A surface that mixes exposed hydrocarbon with charged and polar groups asks two things of an antibody: to cover the greasy parts, and to avoid burying a polar group without a partner. The site on this serine O-acetyltransferase from Erysipelotrichales posed that problem across a patchwork of helices and loops. All structures here were computed, and every statement about binding came from a prediction for the modelled interface, not from a measurement.

Target sequence: MNDLFRQDYEKFSKRKFSIIPCVLRIIKNYELRFLFILRKNQSSNSNIYNTILNHYMNRYGIEINSKKIGGGLQLIHPWGITVNTNAILGINVTLFKGCTIGVIETGKKQGNPNIGDNVTIYANATVCGNIKIGNNSVIASNSFVNFDVPDNSIVIGNPGKIYKKTEGE

Starting antibody Fv: VH: EVQLQQSGPELVKPGASVKMSCKASGYTFTDYDIHWVKQKPGQGLEWIGYIDPFFDEIKYNEKFKGKATLTSDKSSSTAYMELSSLTSEDSAVYYCARGDAAEYWGQGTLVTVSA VL: DIVMTQSPATLSVTPGDRVSLSCRASQSIYRNLHWYRQKSHESPRLLIKYVSQSVSGIPSRFSGSGSGSDFTLSINSVEPEDVGVYYCQNDDKDTLTFGSGTKLEIK

Predicted starting complex, target first:
């Protein structure tokens, strides 16, 4: 098991890594199976893992094929999550159902998001374009973000509005 | 506490083989990969390969295919590396280390190849 | 194969200085980059993993940054115990390679 997947496992299970419980949880939990293949595809020069990942993306309705995702990725009810191939995600990012990290193809914000460390993107939120989401920030459910977000921020609404994150939030 | 205890120094003749050990303690041996690293005197570090003791998955640096052979024994929590057809270029310290980001290292095994 | 180039080869500093050690990859890699320090006659010690992740037992004066092909290890206030050789390591795309090393010396 590579160290990135171990970080994912520990976030998923809330337990220290141990191989036998991990294998059993991979068997029972499709989110963890998806993460296992994602990390194999991220660390391998072989196209076989990309083929397997494409199969699982289609089967589970999860579109994540970026190789630029830090450890401790947490997927919560991950149906309909879409992450553009060129998006960059830091460590300990949490993604909820239906959220989108997308490309903007033309114009002032052309490009892909760069998501910082310890960011949570809640259900059906959209983050798109050549923007930076600062560390420890939260994107609330159904929010739309196509602008830079500072560290330690909360974004709410469509269009999104930035608020400062209070201690412990 | 996690420890990787390596076997002692080896003085060997050219053309011979040597097998060294890396005994793990303080954790479940099969939970982590064991990596092997070469360091010639006064020089940098060179990755040889790894073994995953749970799946028996082995990966070699292409430079060391045919030179190094990695094995493990789950019952003794020990990883092994064998170097074959030794030359003076194989004289080095050899480390074992746990994990991709190697948080724990053995103390090293000095191999000296002399005519 | 990905070649890791470190600069400078030797860095002489005064205790209390802020220093930066550079590591450049011959191809763009993501965050599978780690930093080690090796003191004389010792095994290497992991300082920073995955570009910027802290390691238990390592002083907070060590930090890492970078992306793509350019990576930096920073020491915000060098102490005499920081003398040694610093290596970066790539483990991306089934390739594990170490940089050439930067020797840190105290003036």
């Amino acid at each position: 098991m590579n160290d990135l997947f171990r970080q994912d496992y520990e976030k998923f299970s809330k337990r220290k890594f141990s191989i036998i419980p991990c294998v059993l949880r991979i068997i029972k939990n499709y989110e963890l199976r998806f993460l296992f293949i994602l990390r194999k595809n991220q660390s391998s020069n072989s196209n076989i893992y990309n083929t397997i990942l494409n199969h699982y993306m289609n089967r589970y309705g999860i579109e994540i094929n970026s190789k630029k995702i830090g450890g401790g990725l947490q997927l919560i009810h991950p149906w309909g999550i879409t992450v553009n191939t060129n998006a960059i995600l830091g460590i300990n990012v949490t993604l909820f159902k239906g959220c989108t990290i997308g490309v903007i193809e033309t114009g002032k914000k052309q490009g892909n998001p760069n998501i910082g460390d310890n960011v949570t993107i809640y259900a059906n939120a959209t983050v798109c374009g050549n923007i930076k989401i600062g560390n420890n920030s939260v994107i609330a459910s159904n929010s739309f973000v196509n602008f830079d977000v500072p560290d330690n921020s909360i974004v709410i609404g469509n269009p999104g509005k930035i608020y400062k994150k209070t201690e412990g939030e | 506490e996690v420890q990787l205890q390596q076997s002692g120094p080896e003085l060997v003749k050219p053309g011979a083989s040597v097998k060294m050990s890396c005994k793990a303690s303080g954790y479940t041996f099969t939970d982590y990969d064991i990596h092997w690293v070469k360091q010639k005197p006064g020089q940098g570090l060179e990755w040889i390969g790894y073994i995953d003791p749970f799946f028996d998955e082995i990966k070699y640096n292409e430079k060391f295919k045919g030179k190094a052979t990695l094995t493990s024994d789950k019952s003794s929590s020990t990883a092994y590396m064998e170097l074959s057809s030794l030359t003076s270029e194989d004289s080095a310290v050899y480390y074992c280390a746990r994990g991709d980001a190697a948080e724990y290292w053995g103390q090293g095994t000095l191999v000296t190849v002399s005519a | 194969d990905i070649v890791m180039t470190q600069s400078p080869a030797t860095l002489s500093v005064t205790p209390g200085d802020r220093v930066s050690l550079s590591c450049r990859a011959s191809q763009s890699i993501y965050r599978n980059l780690h930093w080690y320090r090796q003191k004389s006659h010792e095994s290497p010690r992991l300082l920073i993993k995955y570009v910027s992740q802290s390691v238990s037992g390592i002083p907070s004066r060590f930090s890492g940054s970078g992306s793509g092909s350019d990576f930096t290890l920073s020491i915000n206030s060098v102490e005499p115990e920081d003398v040694g050789v610093y290596y970066c390591q790539n483990d991306d795309k089934d390739t594990l390679t170490f940089g050439s090393g930067t020797k840190l010396e105290i003036k």

Residues are numbered sequentially along each chain, without an antibody numbering scheme. Antibody residues are marked heavy-chain or light-chain, and the parent sequence means the best design up to that point.

Light-chain p.Tyr30Phe, in CDR-L1, increased predicted affinity. The starting antibody had no reliable docking position, whereas this variant settled with the new ring against target Lys68, Ile69 and Ile88. Only a hydroxyl had been removed, which suggested that these isoleucines and the lysine's aliphatic stem suited a wholly nonpolar ring. The variant became the parent sequence.

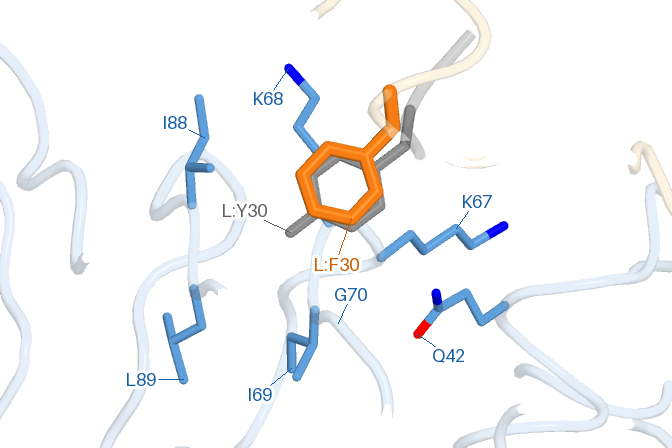
Light-chain p.Tyr30Phe near target Lys68, Ile69 and Ile88, with the old side chain gray, the new one orange and target residues blue. Throughout, dashed lines are the polar contacts of just the one model drawn; the discussion ignores those that don't recur across predictions.

With heavy-chain p.Gly99Ser, in CDR-H3, predicted affinity increased again. Glycine had made no consistent target contact, but serine formed a hydrogen bond to target Arg6. Some packing was lost elsewhere, between heavy-chain Asp31 and target Phe17 and between heavy-chain Asp100 and target Asp3. The new bond apparently outweighed those losses, and the serine was carried forward.

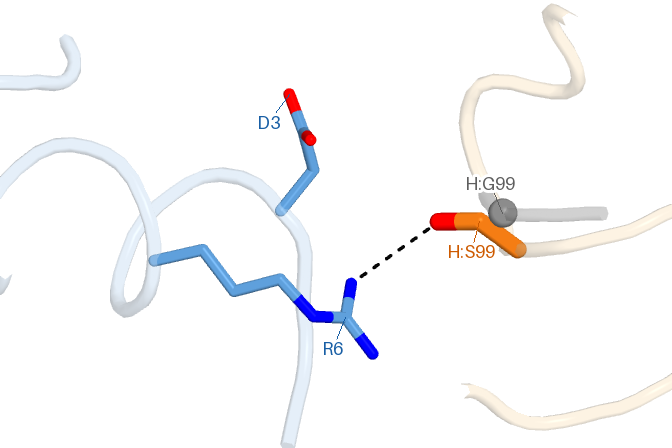
Heavy-chain p.Gly99Ser with target Asp3 and Arg6.

Light-chain p.Gln53Val, in CDR-L2, sharply decreased predicted affinity. The glutamine had hydrogen-bonded to target Gln7 while lying against target Ile91, and with valine no dependable pose emerged. Valine is hydrophobic enough for an isoleucine neighbour, but it probably lacked both the reach and the amide that this position used.

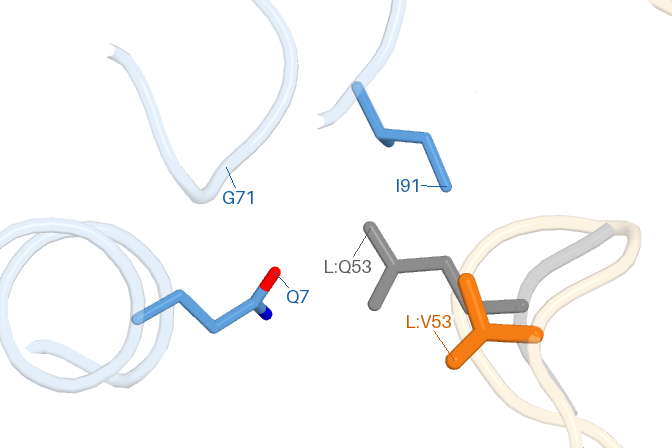
Light-chain p.Gln53Val with target Gln7, Gly71 and Ile91.

A large decrease in predicted affinity followed heavy-chain p.Phe55Arg, in CDR-H2. The phenylalanine had only grazed target Ile19, yet the arginine variant could not be placed with confidence. A charge may have been unwelcome beside that hydrophobic residue, although so faint a contact hardly explained the size of the effect.

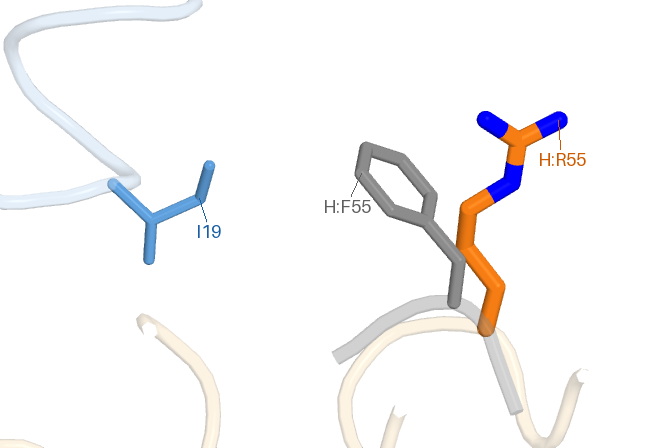
Heavy-chain p.Phe55Arg near target Ile19, with the variant laid onto the parent's pose.

Heavy-chain p.Ser99Phe decreased predicted affinity substantially. It removed the hydroxyl that had bonded to target Arg6, and the complex no longer had a well-defined arrangement. Aromatic rings can stack on arginine, but there may have been no room for one here.

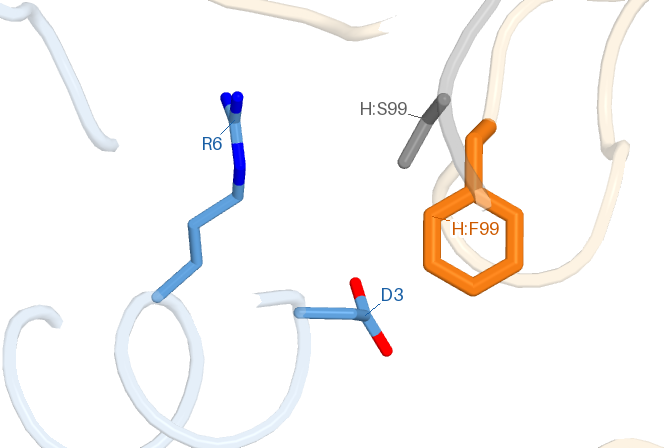
Heavy-chain p.Ser99Phe with target Asp3 and Arg6.

At the same position, heavy-chain p.Ser99Trp also decreased predicted affinity steeply. Again the serine's bond to target Arg6 was given up and the docking became uncertain. Taken together, glycine, serine and the aromatics suggested a tight space that rewarded a small polar group.

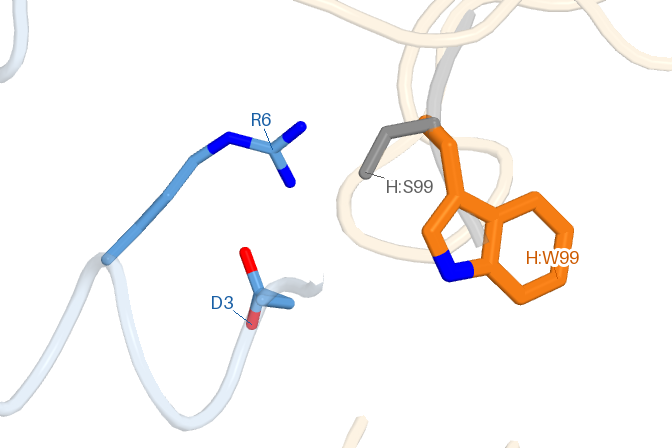
Heavy-chain p.Ser99Trp near target Asp3 and Arg6, with the variant laid onto the parent's pose.

For light-chain p.Tyr50Asp, in CDR-L2, predicted affinity decreased greatly. The tyrosine had rested on target Asp3 and Leu4, while the aspartate variant found no convincing pose. Losing the broad ring was a likely cause, perhaps compounded by putting a carboxylate next to the target's own.

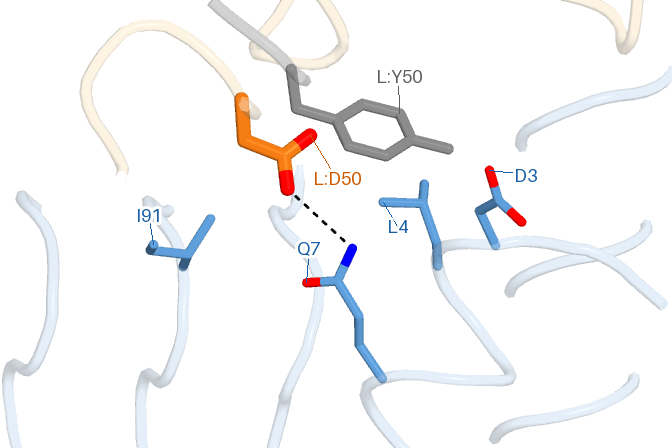
Light-chain p.Tyr50Asp with target Asp3, Leu4, Gln7 and Ile91.

Heavy-chain p.Asp31Ser, in CDR-H1, left predicted affinity essentially unchanged. Aspartate had packed against target Ser18 and hydrogen-bonded to the backbone of target Ile19. Serine kept a bond to that backbone and leaned instead on target Phe17 and Ile19, so the negative charge seemed dispensable. With no clear gain, the parent sequence retained aspartate.

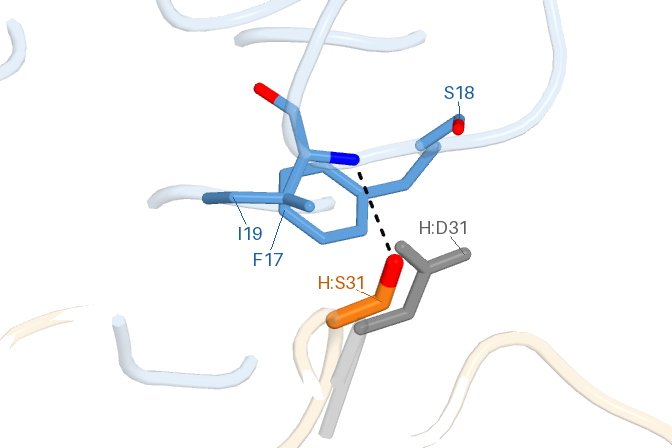
Heavy-chain p.Asp31Ser with target Phe17, Ser18 and Ile19.

Heavy-chain p.Asp31Ile produced a large decrease in predicted affinity. The parent's contacts with target Ser18 and the Ile19 backbone gave way to an unresolved binding mode. Despite the hydrophobic residues nearby, a bulkier, branched side chain with no polar group seemed a poor match for this stretch of exposed backbone.

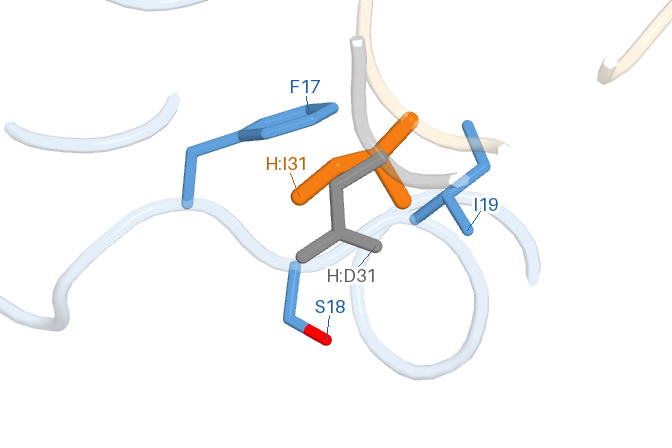
Heavy-chain p.Asp31Ile near target Phe17, Ser18 and Ile19, with the variant laid onto the parent's pose.

In CDR-L3, light-chain p.Lys93Trp decreased predicted affinity severely. Lysine had hydrogen-bonded to the backbone of target Gln42 and lain against target Asn45, though close to the like charge of target Lys67. Tryptophan would have relieved that repulsion, but it yielded no trustworthy pose. A rigid indole presumably could not stand in for a slender, flexible side chain.

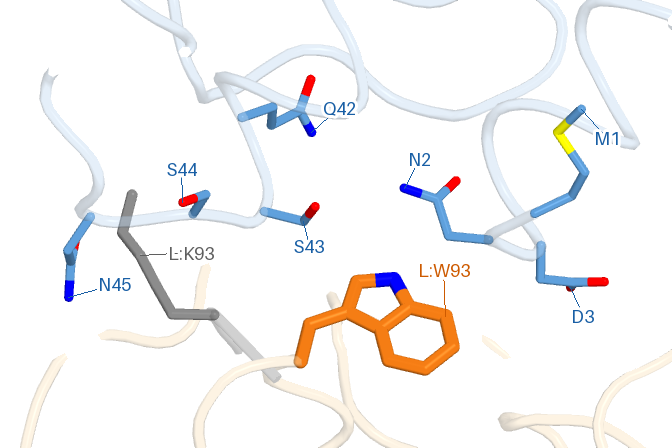
Light-chain p.Lys93Trp with nearby target residues, including Gln42, Ser43 and Asn45.

Light-chain p.Leu96Phe, also in CDR-L3, increased predicted affinity. Neither leucine nor phenylalanine touched the target consistently, so direct contact did not explain the gain. Heavy-chain Asp100 did recover its packing against target Asp3. Since this part of CDR-L3 usually lies between the variable domains, the ring may have helped to position CDR-H3. This variant became the parent sequence.

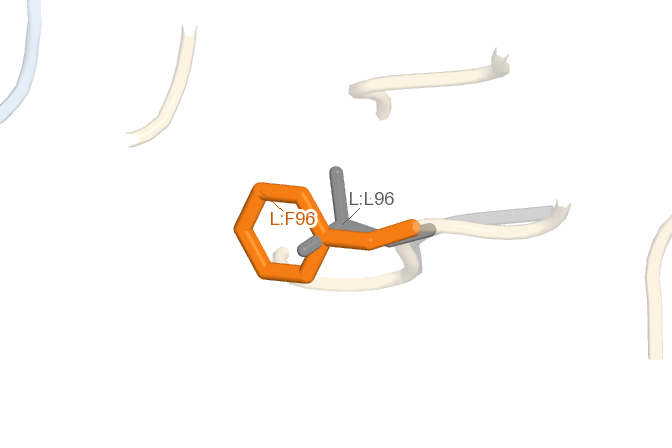
Light-chain p.Leu96Phe, with no target residue close enough to be drawn.

Predicted affinity decreased sharply with heavy-chain p.Asp31Glu. Glutamate kept the hydrogen bond to the target Ile19 backbone, added one to target Ser18, and extended its packing to target Phe17 and Ile19. Heavy-chain Asp33 and Asp52 also gained bonds to the backbone of target Met1. However, heavy-chain Tyr32 lost target Phe17, and heavy-chain Phe54 shifted from target Ile20 to Val23. The longer side chain may have displaced aromatic packing that was worth more than the added bonds.

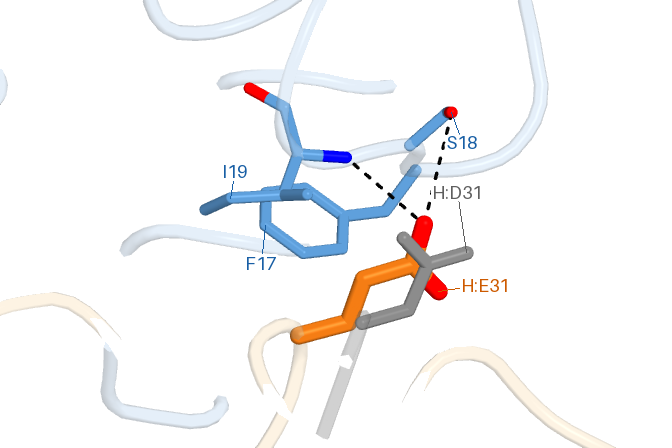
Heavy-chain p.Asp31Glu with target Phe17, Ser18 and Ile19.

Light-chain p.Lys93Gly likewise brought a large decrease in predicted affinity. In this parent the lysine simply packed against target Asn45, whereas glycine only brushed target Ser43. Light-chain Arg31 gained a salt bridge to target Asp117, but heavy-chain Asp100 lost its salt bridge to target Arg6, and both it and heavy-chain Ala101 came away from target Asp3. The lysine may thus have helped hold an orientation that kept CDR-H3 engaged, which neither glycine nor tryptophan seemed to support.

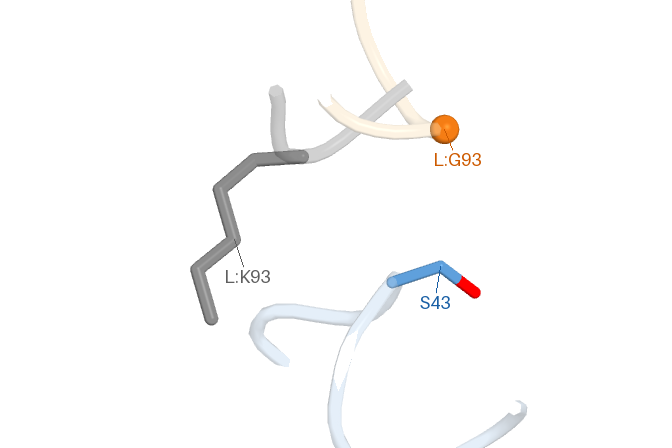
Light-chain p.Lys93Gly near target Ser43, with the parent laid onto the variant's pose.

Heavy-chain p.Phe55Met decreased predicted affinity by a wide margin. Phenylalanine had lightly touched target Ile19 and Val23; methionine made no lasting contact, although heavy-chain Asp31 gained packing on target Ile19. Because methionine is neutral and hydrophobic, charge alone could not account for both results at this position. The ring itself might have mattered, perhaps by shaping CDR-H2, but the contacts left this unexplained.

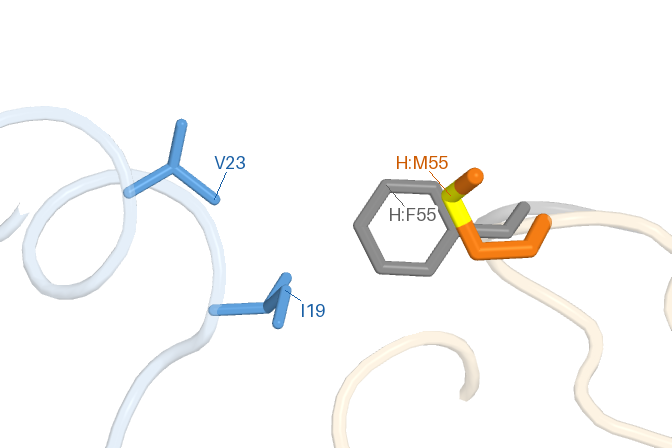
Heavy-chain p.Phe55Met with target Ile19 and Val23.

With light-chain p.Tyr50Leu, the decrease in predicted affinity was large. Replacing the tyrosine that covered target Asp3 and Leu4 again left no credible pose. As leucine and aspartate fared alike, the position probably needed tyrosine's size and flat face, and possibly its hydroxyl, beyond mere hydrophobicity.

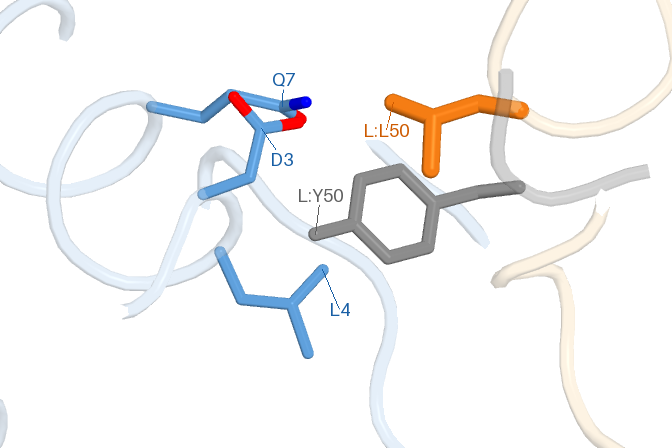
Light-chain p.Tyr50Leu with target Asp3, Leu4 and Gln7.

The best design overall combined light-chain p.Tyr30Phe, heavy-chain p.Gly99Ser and light-chain p.Leu96Phe. Its predicted affinity was far higher than that of the starting antibody, though its modelled interface was only moderately confident.

Final antibody Fv: VH: EVQLQQSGPELVKPGASVKMSCKASGYTFTDYDIHWVKQKPGQGLEWIGYIDPFFDEIKYNEKFKGKATLTSDKSSSTAYMELSSLTSEDSAVYYCARSDAAEYWGQGTLVTVSA VL: DIVMTQSPATLSVTPGDRVSLSCRASQSIFRNLHWYRQKSHESPRLLIKYVSQSVSGIPSRFSGSGSGSDFTLSINSVEPEDVGVYYCQNDDKDTFTFGSGTKLEIK

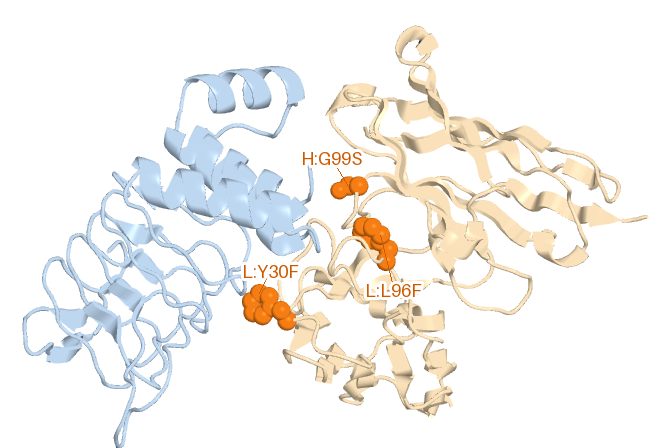
The whole final complex, with the target pale blue, the antibody pale orange and side chains that differ from the start as orange spheres.

Around the target's N-terminal helix, the predictions favored a small hydrogen-bonding residue at heavy-chain 99 for Arg6, tyrosine at light-chain 50 over Asp3 and Leu4, and glutamine at light-chain 53 to meet Gln7 and Ile91. Salt bridges from heavy-chain Asp100 to target Arg6 and from light-chain Lys49 to target Asp3 accompanied these, although neither antibody residue was varied.

On one flank, the predictions favored a nonpolar ring at light-chain 30 against target Lys68, Ile69 and Ile88, and lysine at light-chain 93 beside target Asn45. On the other, they favored short, polar aspartate or serine at heavy-chain 31 by the target Ile19 backbone, with the untested heavy-chain Tyr32 and Phe54 covering target Phe17, Ile19 and Ile20. Phenylalanine was preferred at heavy-chain 55 and light-chain 96 despite little or no target contact. The changes to avoid, on these predictions, were added bulk at heavy-chain 31 or 99, loss of the ring at light-chain 50 or heavy-chain 55, a short hydrophobe at light-chain 53, and either extreme of size at light-chain 93.